The target is a head-tail joining protein. The site in play combines a helical stretch, where threonines and a leucine offer surface to pack against, with neighbouring strands and loops that carry aromatic and charged side chains.

Target sequence: MILMAANFKPSDFSRKVELGSPQSHKTGAGINITSFVPAYSLHFKQQKRTLTQQYTLVGTRLDNSITVIVRHDVRNASQQQARIDGIVYDISDISPDDSNDAIRYDYLTLVKTTKGA

The starting design is a helical minibinder of 89 residues: SAELERAEAAIQRAARRNPRVKRQLVRLIIAAERYAGDERRFARALARAARRVLRDSGGDRLLVRAVEVWGRSIGRQARRLREELLKNF

The two are predicted to dock like this:
Amino acid sequence: MILMAANFKPSDFSRKVELGSPQSHKTGAGINITSFVPAYSLHFKQQKRTLTQQYTLVGTRLDNSITVIVRHDVRNASQQQARIDGIVYDISDISPDDSNDAIRYDYLTLVKTTKGA
Amino acid sequence: SAELERAEAAIQRAARRNPRVKRQLVRLIIAAERYAGDERRFARALARAARRVLRDSGGDRLLVRAVEVWGRSIGRQARRLREELLKNF
């Protein structure tokens, strides 16, 4: 894809996030398996943080968290997990962009899931 | 700038030394991201953070000034980055 701005970095390039929820089921052996089940995907951009911001978050629940920007979708508020490049995150917070722009966005704060299989 | 650098040093020291102040700084980081498209909401969040930092620091007005300098900087950065990232959609 052709970049629209001369200073655009590859890390700023649009990617997709899958939104969904955990589901549990039993195998034929009777073992409970909980897995991420995607409902839909959206293009996202990742909000960037400076070093001082990162240092301020060290030792909090938001340590190593990321914030992603997606287009507003009424379904977003009901999702519990997100997956990016095979990595599953818990959605810690969803914040609507309350700007007066005609197009609105949702900000999702993602924290790597701490639960096992 | 030298003023921003001094503010950032003060922010880092305060976050290490004072858990109540650290919580307000964390909330301000989230507000800068959350309100990247809403300067008025961010300005209100920054004002609240400044008041709470004054309370939680025991009246340290130099720290409050550092919070305002740093807060405006991270707010401008978040707004600019949002505009740049979304321009390519």

All structures and binding outcomes here are computed, not measured.

At the start, the binder's helices 1, 2 and 4 gather around the target's helical stretch, Thr52 to Leu57. Helix 4 then runs on toward the target's acidic loop around Asp97 and the strand bearing its Tyr105. Each step makes replacements in the running best and is compared with it.

What is the expected affinity change for Gln12→Asp with Arg82→Phe?

Result: A predicted decrease. On binder helix 1, Asp12 loses the hydrogen bond that glutamine makes to target Thr52. On helix 4, Phe82 rests against target Tyr107 but gives up arginine's salt bridges to target Asp97 and Asp101. Either loss could be responsible, and the starting design stays.

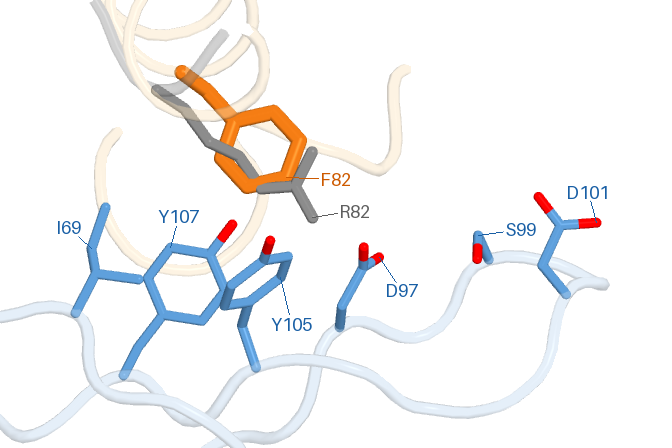
Arg82→Phe near target Asp97, Asp101 and Tyr107, with the old side chain gray, the new one orange and target residues blue. Here and below, any dashes link polar atoms that lie close in one sampled model; a bond that most other predictions lack is treated as absent in the text.

Do Gln12→Arg and Leu85→Glu affect binding?

Result: They seem to: modelled binding weakens. The binder shifts, and Arg12 meets target Tyr55 and Thr56 instead of Thr52. On helix 4, Glu85 loses leucine's packing against target Lys45 and only grazes target Asn7. Neither replacement is kept.

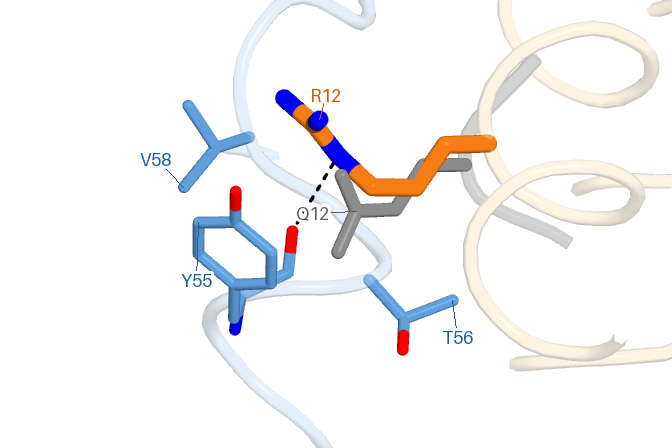
Gln12→Arg beside target Tyr55 and Thr56, with the old binder laid onto the new pose.

Any binding penalty from Ala78→Met with Glu84→Pro?

Result: Yes, a large predicted penalty. The binder can no longer be placed reliably, and the pair is dropped. Beforehand, Ala78 only brushes target Gln47 and Glu84 has no lasting contact, so proline may be disrupting helix 4, or methionine crowding the interface.

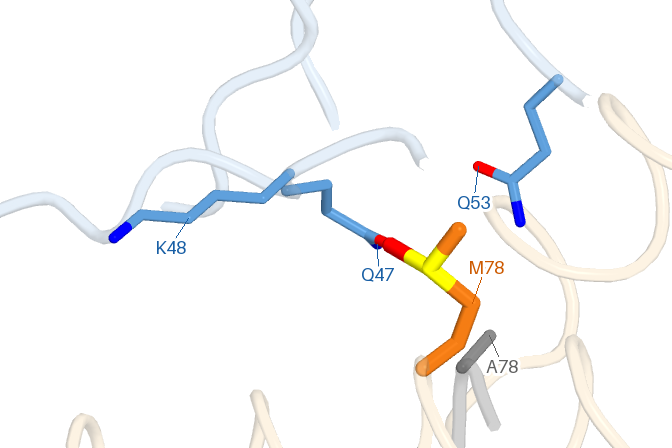
Ala78→Met near target Gln47, Lys48 and Gln53.

How is affinity expected to change with Asp38→Asn and Arg82→Tyr?

Result: A predicted increase. Asn38, in a binder loop, hydrogen-bonds to the backbone of target Asp98, which aspartate scarcely reaches; removing a negative charge there may also ease repulsion. Tyr82 trades arginine's salt bridges for a hydrogen bond to target Asp97 and packing against target Asp97 and Tyr105. Although binder Leu86 loses touch with that tyrosine, both replacements enter the running best.

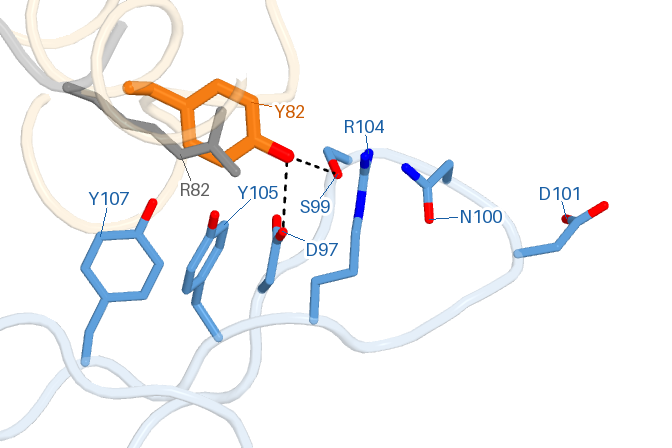
Arg82→Tyr near target Asp97, Asp101 and Tyr105.

Does binding respond to Ala15→His with Ile29→Arg?

Result: It seems to: predicted binding weakens sharply. No dependable pose emerges, and both are discarded. Ile29, on helix 2, normally nestles against target Gln53, Thr56 and Leu57, where a long, charged arginine plausibly fits badly. His15 also adds bulk where alanine just reaches target Thr56.

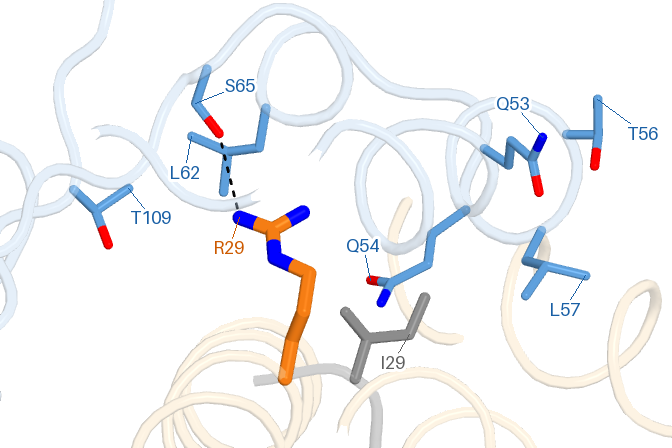
Ile29→Arg near target Gln53, Thr56 and Leu57.

Is there a binding cost to Glu8→Gln with Ile29→Val?

Result: Yes, a large computed cost. Gln8 still lies against target Thr52, and Val29 keeps isoleucine's partners. However, binder Ile11 and Gln12 both lose Thr52, while binder Val26 and Leu86 pick up target Thr56 and Tyr105, respectively. The shorter valine may alter how the helices sit, though its effect is not isolated. The running best stands.

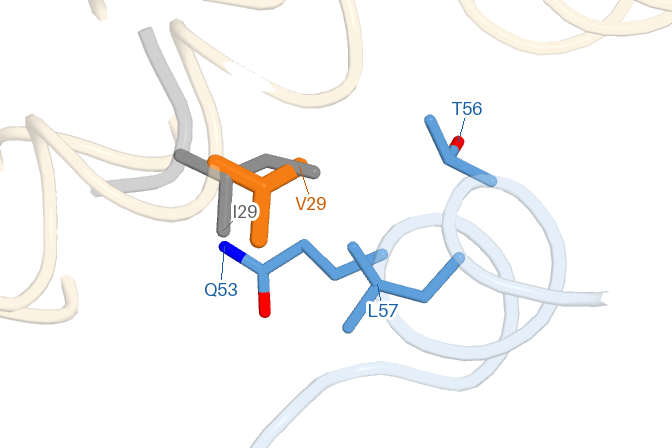
Ile29→Val beside target Gln53, Thr56 and Leu57.

What is the expected affinity change for Leu81→Glu?

Result: A predicted increase. Leucine, on helix 4, leans on target Gln47, whereas glutamate lies along target Lys48 and hydrogen-bonds to its backbone. An acidic hydrogen-bond acceptor probably suits this polar, positively charged loop better. Glu81 is carried forward.

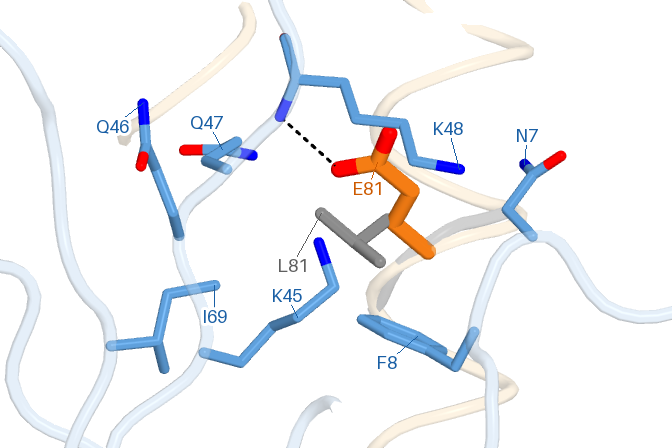
Leu81→Glu near target Lys45, Gln47 and Lys48.

Do Glu33→Lys and Glu81→Asp change how the binder binds?

Result: Apparently so: modelled binding weakens greatly. The variant has no trustworthy placement and is set aside. Glu33, on helix 2, forms a salt bridge with target Arg49 and a hydrogen bond with target Thr67, so lysine probably brings repulsion. Asp81 may also be too short to reach the backbone of target Lys48.

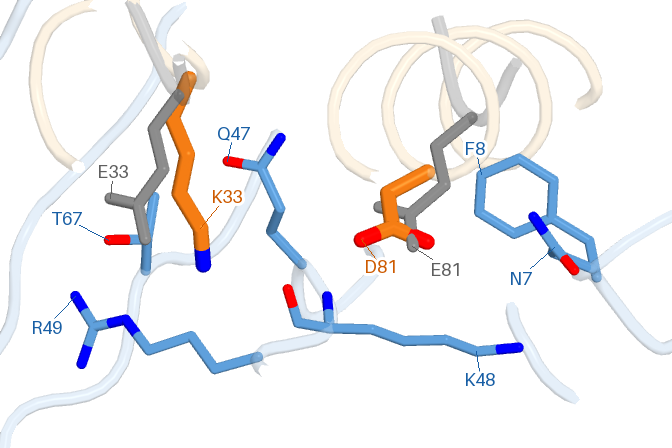
Glu33→Lys and Glu81→Asp near target Lys48, Arg49 and Thr67, with the variant laid onto the earlier pose.

Any binding penalty from Glu8→His with Leu86→Asp?

Result: Yes, a heavy one in the prediction. The binder sits differently, with His8 against target Leu57 instead of Thr52. Leu86 touches target Arg104 in the running best, but aspartate finds no stable partner despite its complementary charge. Both are dropped.

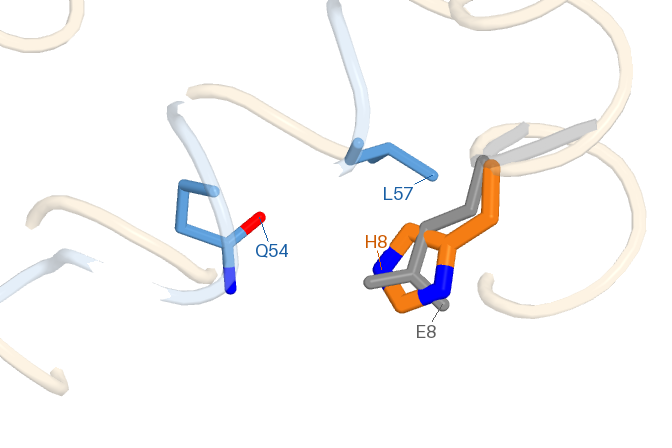
Glu8→His near target Gln54 and Leu57, with the old binder laid onto the new pose.

What should Gln12→Tyr do to affinity?

Result: A decrease is predicted. The ring settles against target Tyr55, but the hydrogen bond to target Thr52 disappears. This lone replacement suggests that the polar contact is worth more than the aromatic packing, and Gln12 stays.

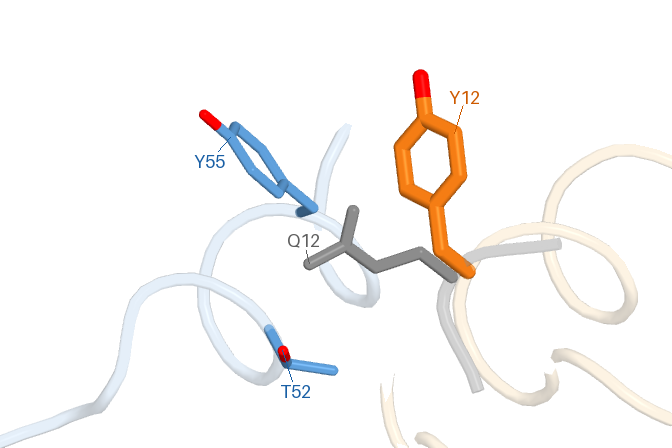
Gln12→Tyr beside target Thr52 and Tyr55.

Does Lys87→Arg affect binding?

Result: It doesn't appear to: predicted binding is about the same. Neither side chain at this helix 4 position engages the target consistently, and the running best keeps lysine.

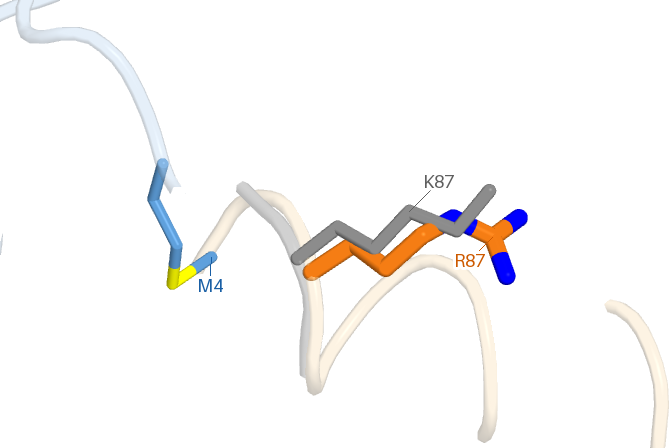
Lys87→Arg shown with target Met4.

Does Phe89→Gln carry a binding penalty?

Result: Yes, a large predicted one. The binder's terminal phenylalanine sits among target His43, Phe44, Val70 and Tyr105, with its backbone hydrogen-bonded to target Arg71. With glutamine the pose changes, leaving that residue only a glancing contact with target Asn7. The ring seems to anchor this end of the binder and is retained.

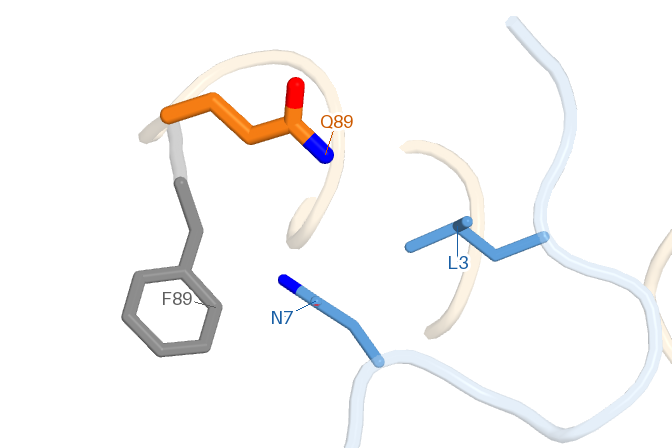
Phe89→Gln near target Leu3 and Asn7, with the old binder laid onto the new pose.

What affinity change is expected from Ile29→Val with Ile74→Val?

Result: A large computed decrease. Both valines keep their partners on the target helix, yet binder Trp70 loses target Gln53, binder Tyr82 loses target Tyr105, and binder Gln12 switches from target Thr52 to Thr56. Both Val29 variants thus lose the same bond to Thr52, hinting that isoleucine's extra carbon helps position the binder. The isoleucines stay.

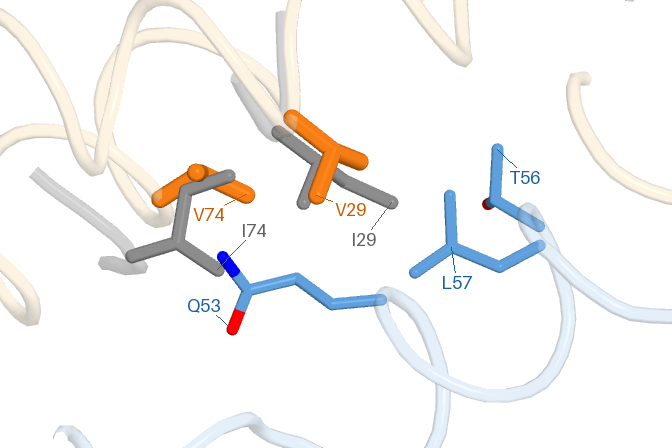
Ile29→Val and Ile74→Val beside target Gln53, Thr56 and Leu57.

Do Glu33→Gln and Tyr82→Phe make a difference to binding?

Result: They seem to: predicted binding falls steeply. Gln33 keeps the hydrogen bond to target Thr67 but loses the salt bridge to target Arg49. Phe82 keeps the ring's packing but lacks the hydroxyl that bonds to target Asp97 and Ser99. Shape alone appears insufficient at one or both positions, and neither replacement is kept.

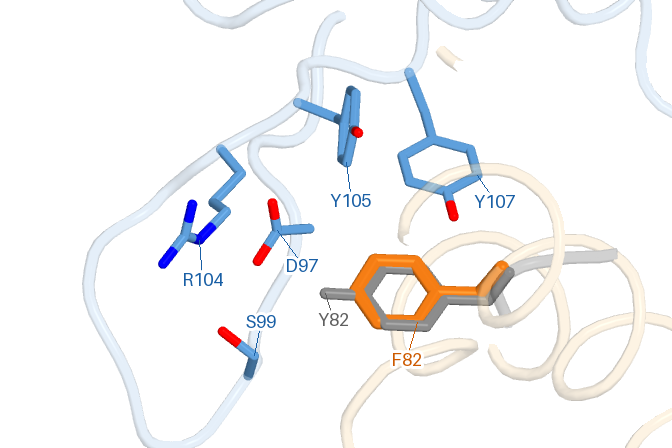
Tyr82→Phe near target Asp97, Ser99 and Tyr105.

Any binding penalty from Ile30→Met with Glu84→Tyr?

Result: None; the prediction is a bonus. On helix 2, Met30 touches target Leu62 just as isoleucine does. Tyr84 turns an idle position into a contact, hydrogen-bonding to target Asp12 and lying against target Phe13 and Lys45. The backbone of binder Leu86 also gains a hydrogen bond to target Tyr105. The new contacts cluster on helix 4, but the replacements are tested only together, and both are kept.

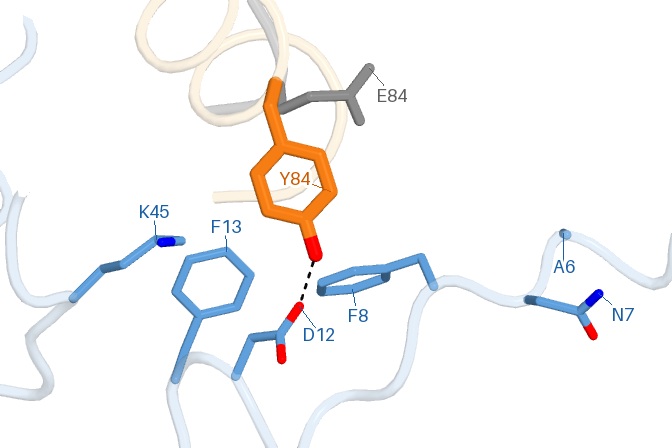
Glu84→Tyr near target Asp12, Phe13 and Lys45.

What is the expected affinity change for Phe89→Gln in this new running best?

Result: A predicted decrease. Glutamine touches target Ile103 and hydrogen-bonds to target Tyr105, but gives up the ring's contacts with target Phe13, His43, Val70 and Arg71. Binder Tyr84 and Tyr35 lose their packing too, so Phe89 stays.

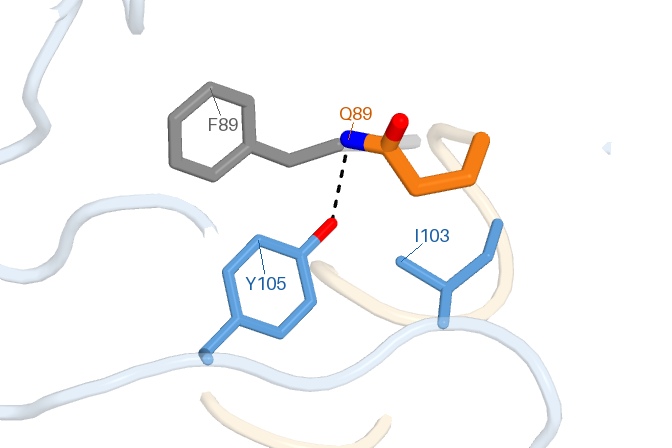
Phe89→Gln near target Ile103 and Tyr105, with the old binder laid onto the new pose.

Does pairing Gly37→Gln with Phe89→Gln affect binding?

Result: It seems to: modelled binding weakens severely. No reliable pose is found, and the pair is rejected. Besides removing the terminal ring, it replaces a loop glycine that skims target Asp98 and Ser99, where a side chain might crowd the target or strain the turn.

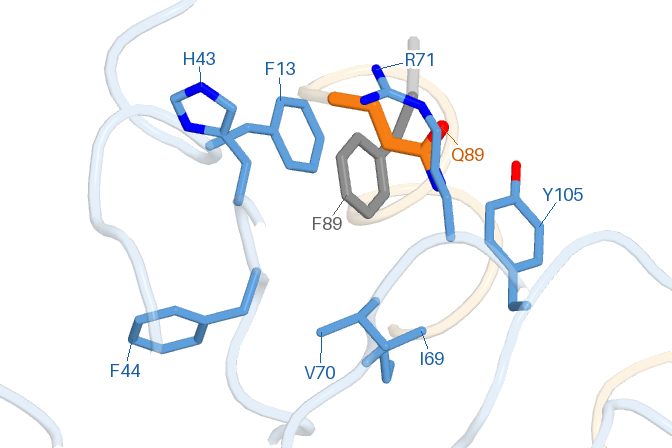
Phe89→Gln near target Phe13, His43, Val70 and Tyr105, with the variant laid onto the earlier pose.

The best design overall carries Ile30→Met, Asp38→Asn, Leu81→Glu, Arg82→Tyr and Glu84→Tyr. It is predicted to bind far better than the start, with a confidently modelled interface.

Final sequence: SAELERAEAAIQRAARRNPRVKRQLVRLIMAAERYAGNERRFARALARAARRVLRDSGGDRLLVRAVEVWGRSIGRQARREYEYLLKNF

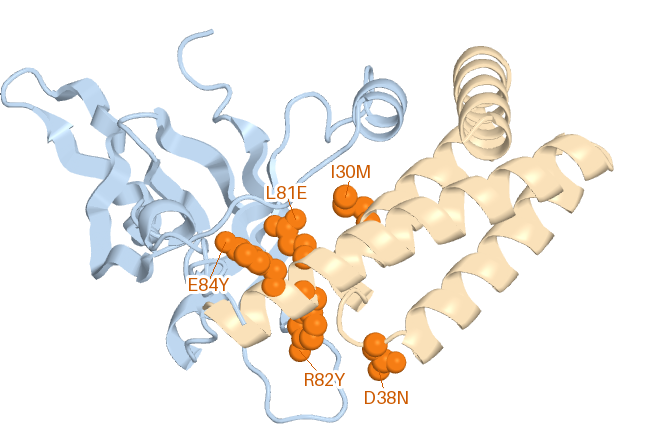
The whole final complex, with the target pale blue, the binder pale orange and side chains that differ from the start as orange spheres.

For this target, the predictions favor snug packing and a polar contact at its helical stretch: isoleucine at binder positions 29 and 74, and Gln12 bonded to target Thr52. Along the target's basic loop they favor glutamates, with binder Glu33 facing target Arg49 and Glu81 reaching target Lys45 and the Lys48 backbone. At the acidic loop, they favor the neutral, polar pair of binder Asn38 and Tyr82. Around target Phe13 and Tyr105, they favor hydrophobic and aromatic side chains: binder Leu85, Tyr84 (tested alongside Met30) and, most clearly, Phe89.

The predictions argue against glutamine at binder position 89 and against giving up Gln12. With less certainty, because the evidence comes from paired replacements, they also disfavor shrinking or charging Ile29, neutralizing or reversing the charge of Glu33, making Leu85 or Leu86 acidic, and putting proline in helix 4.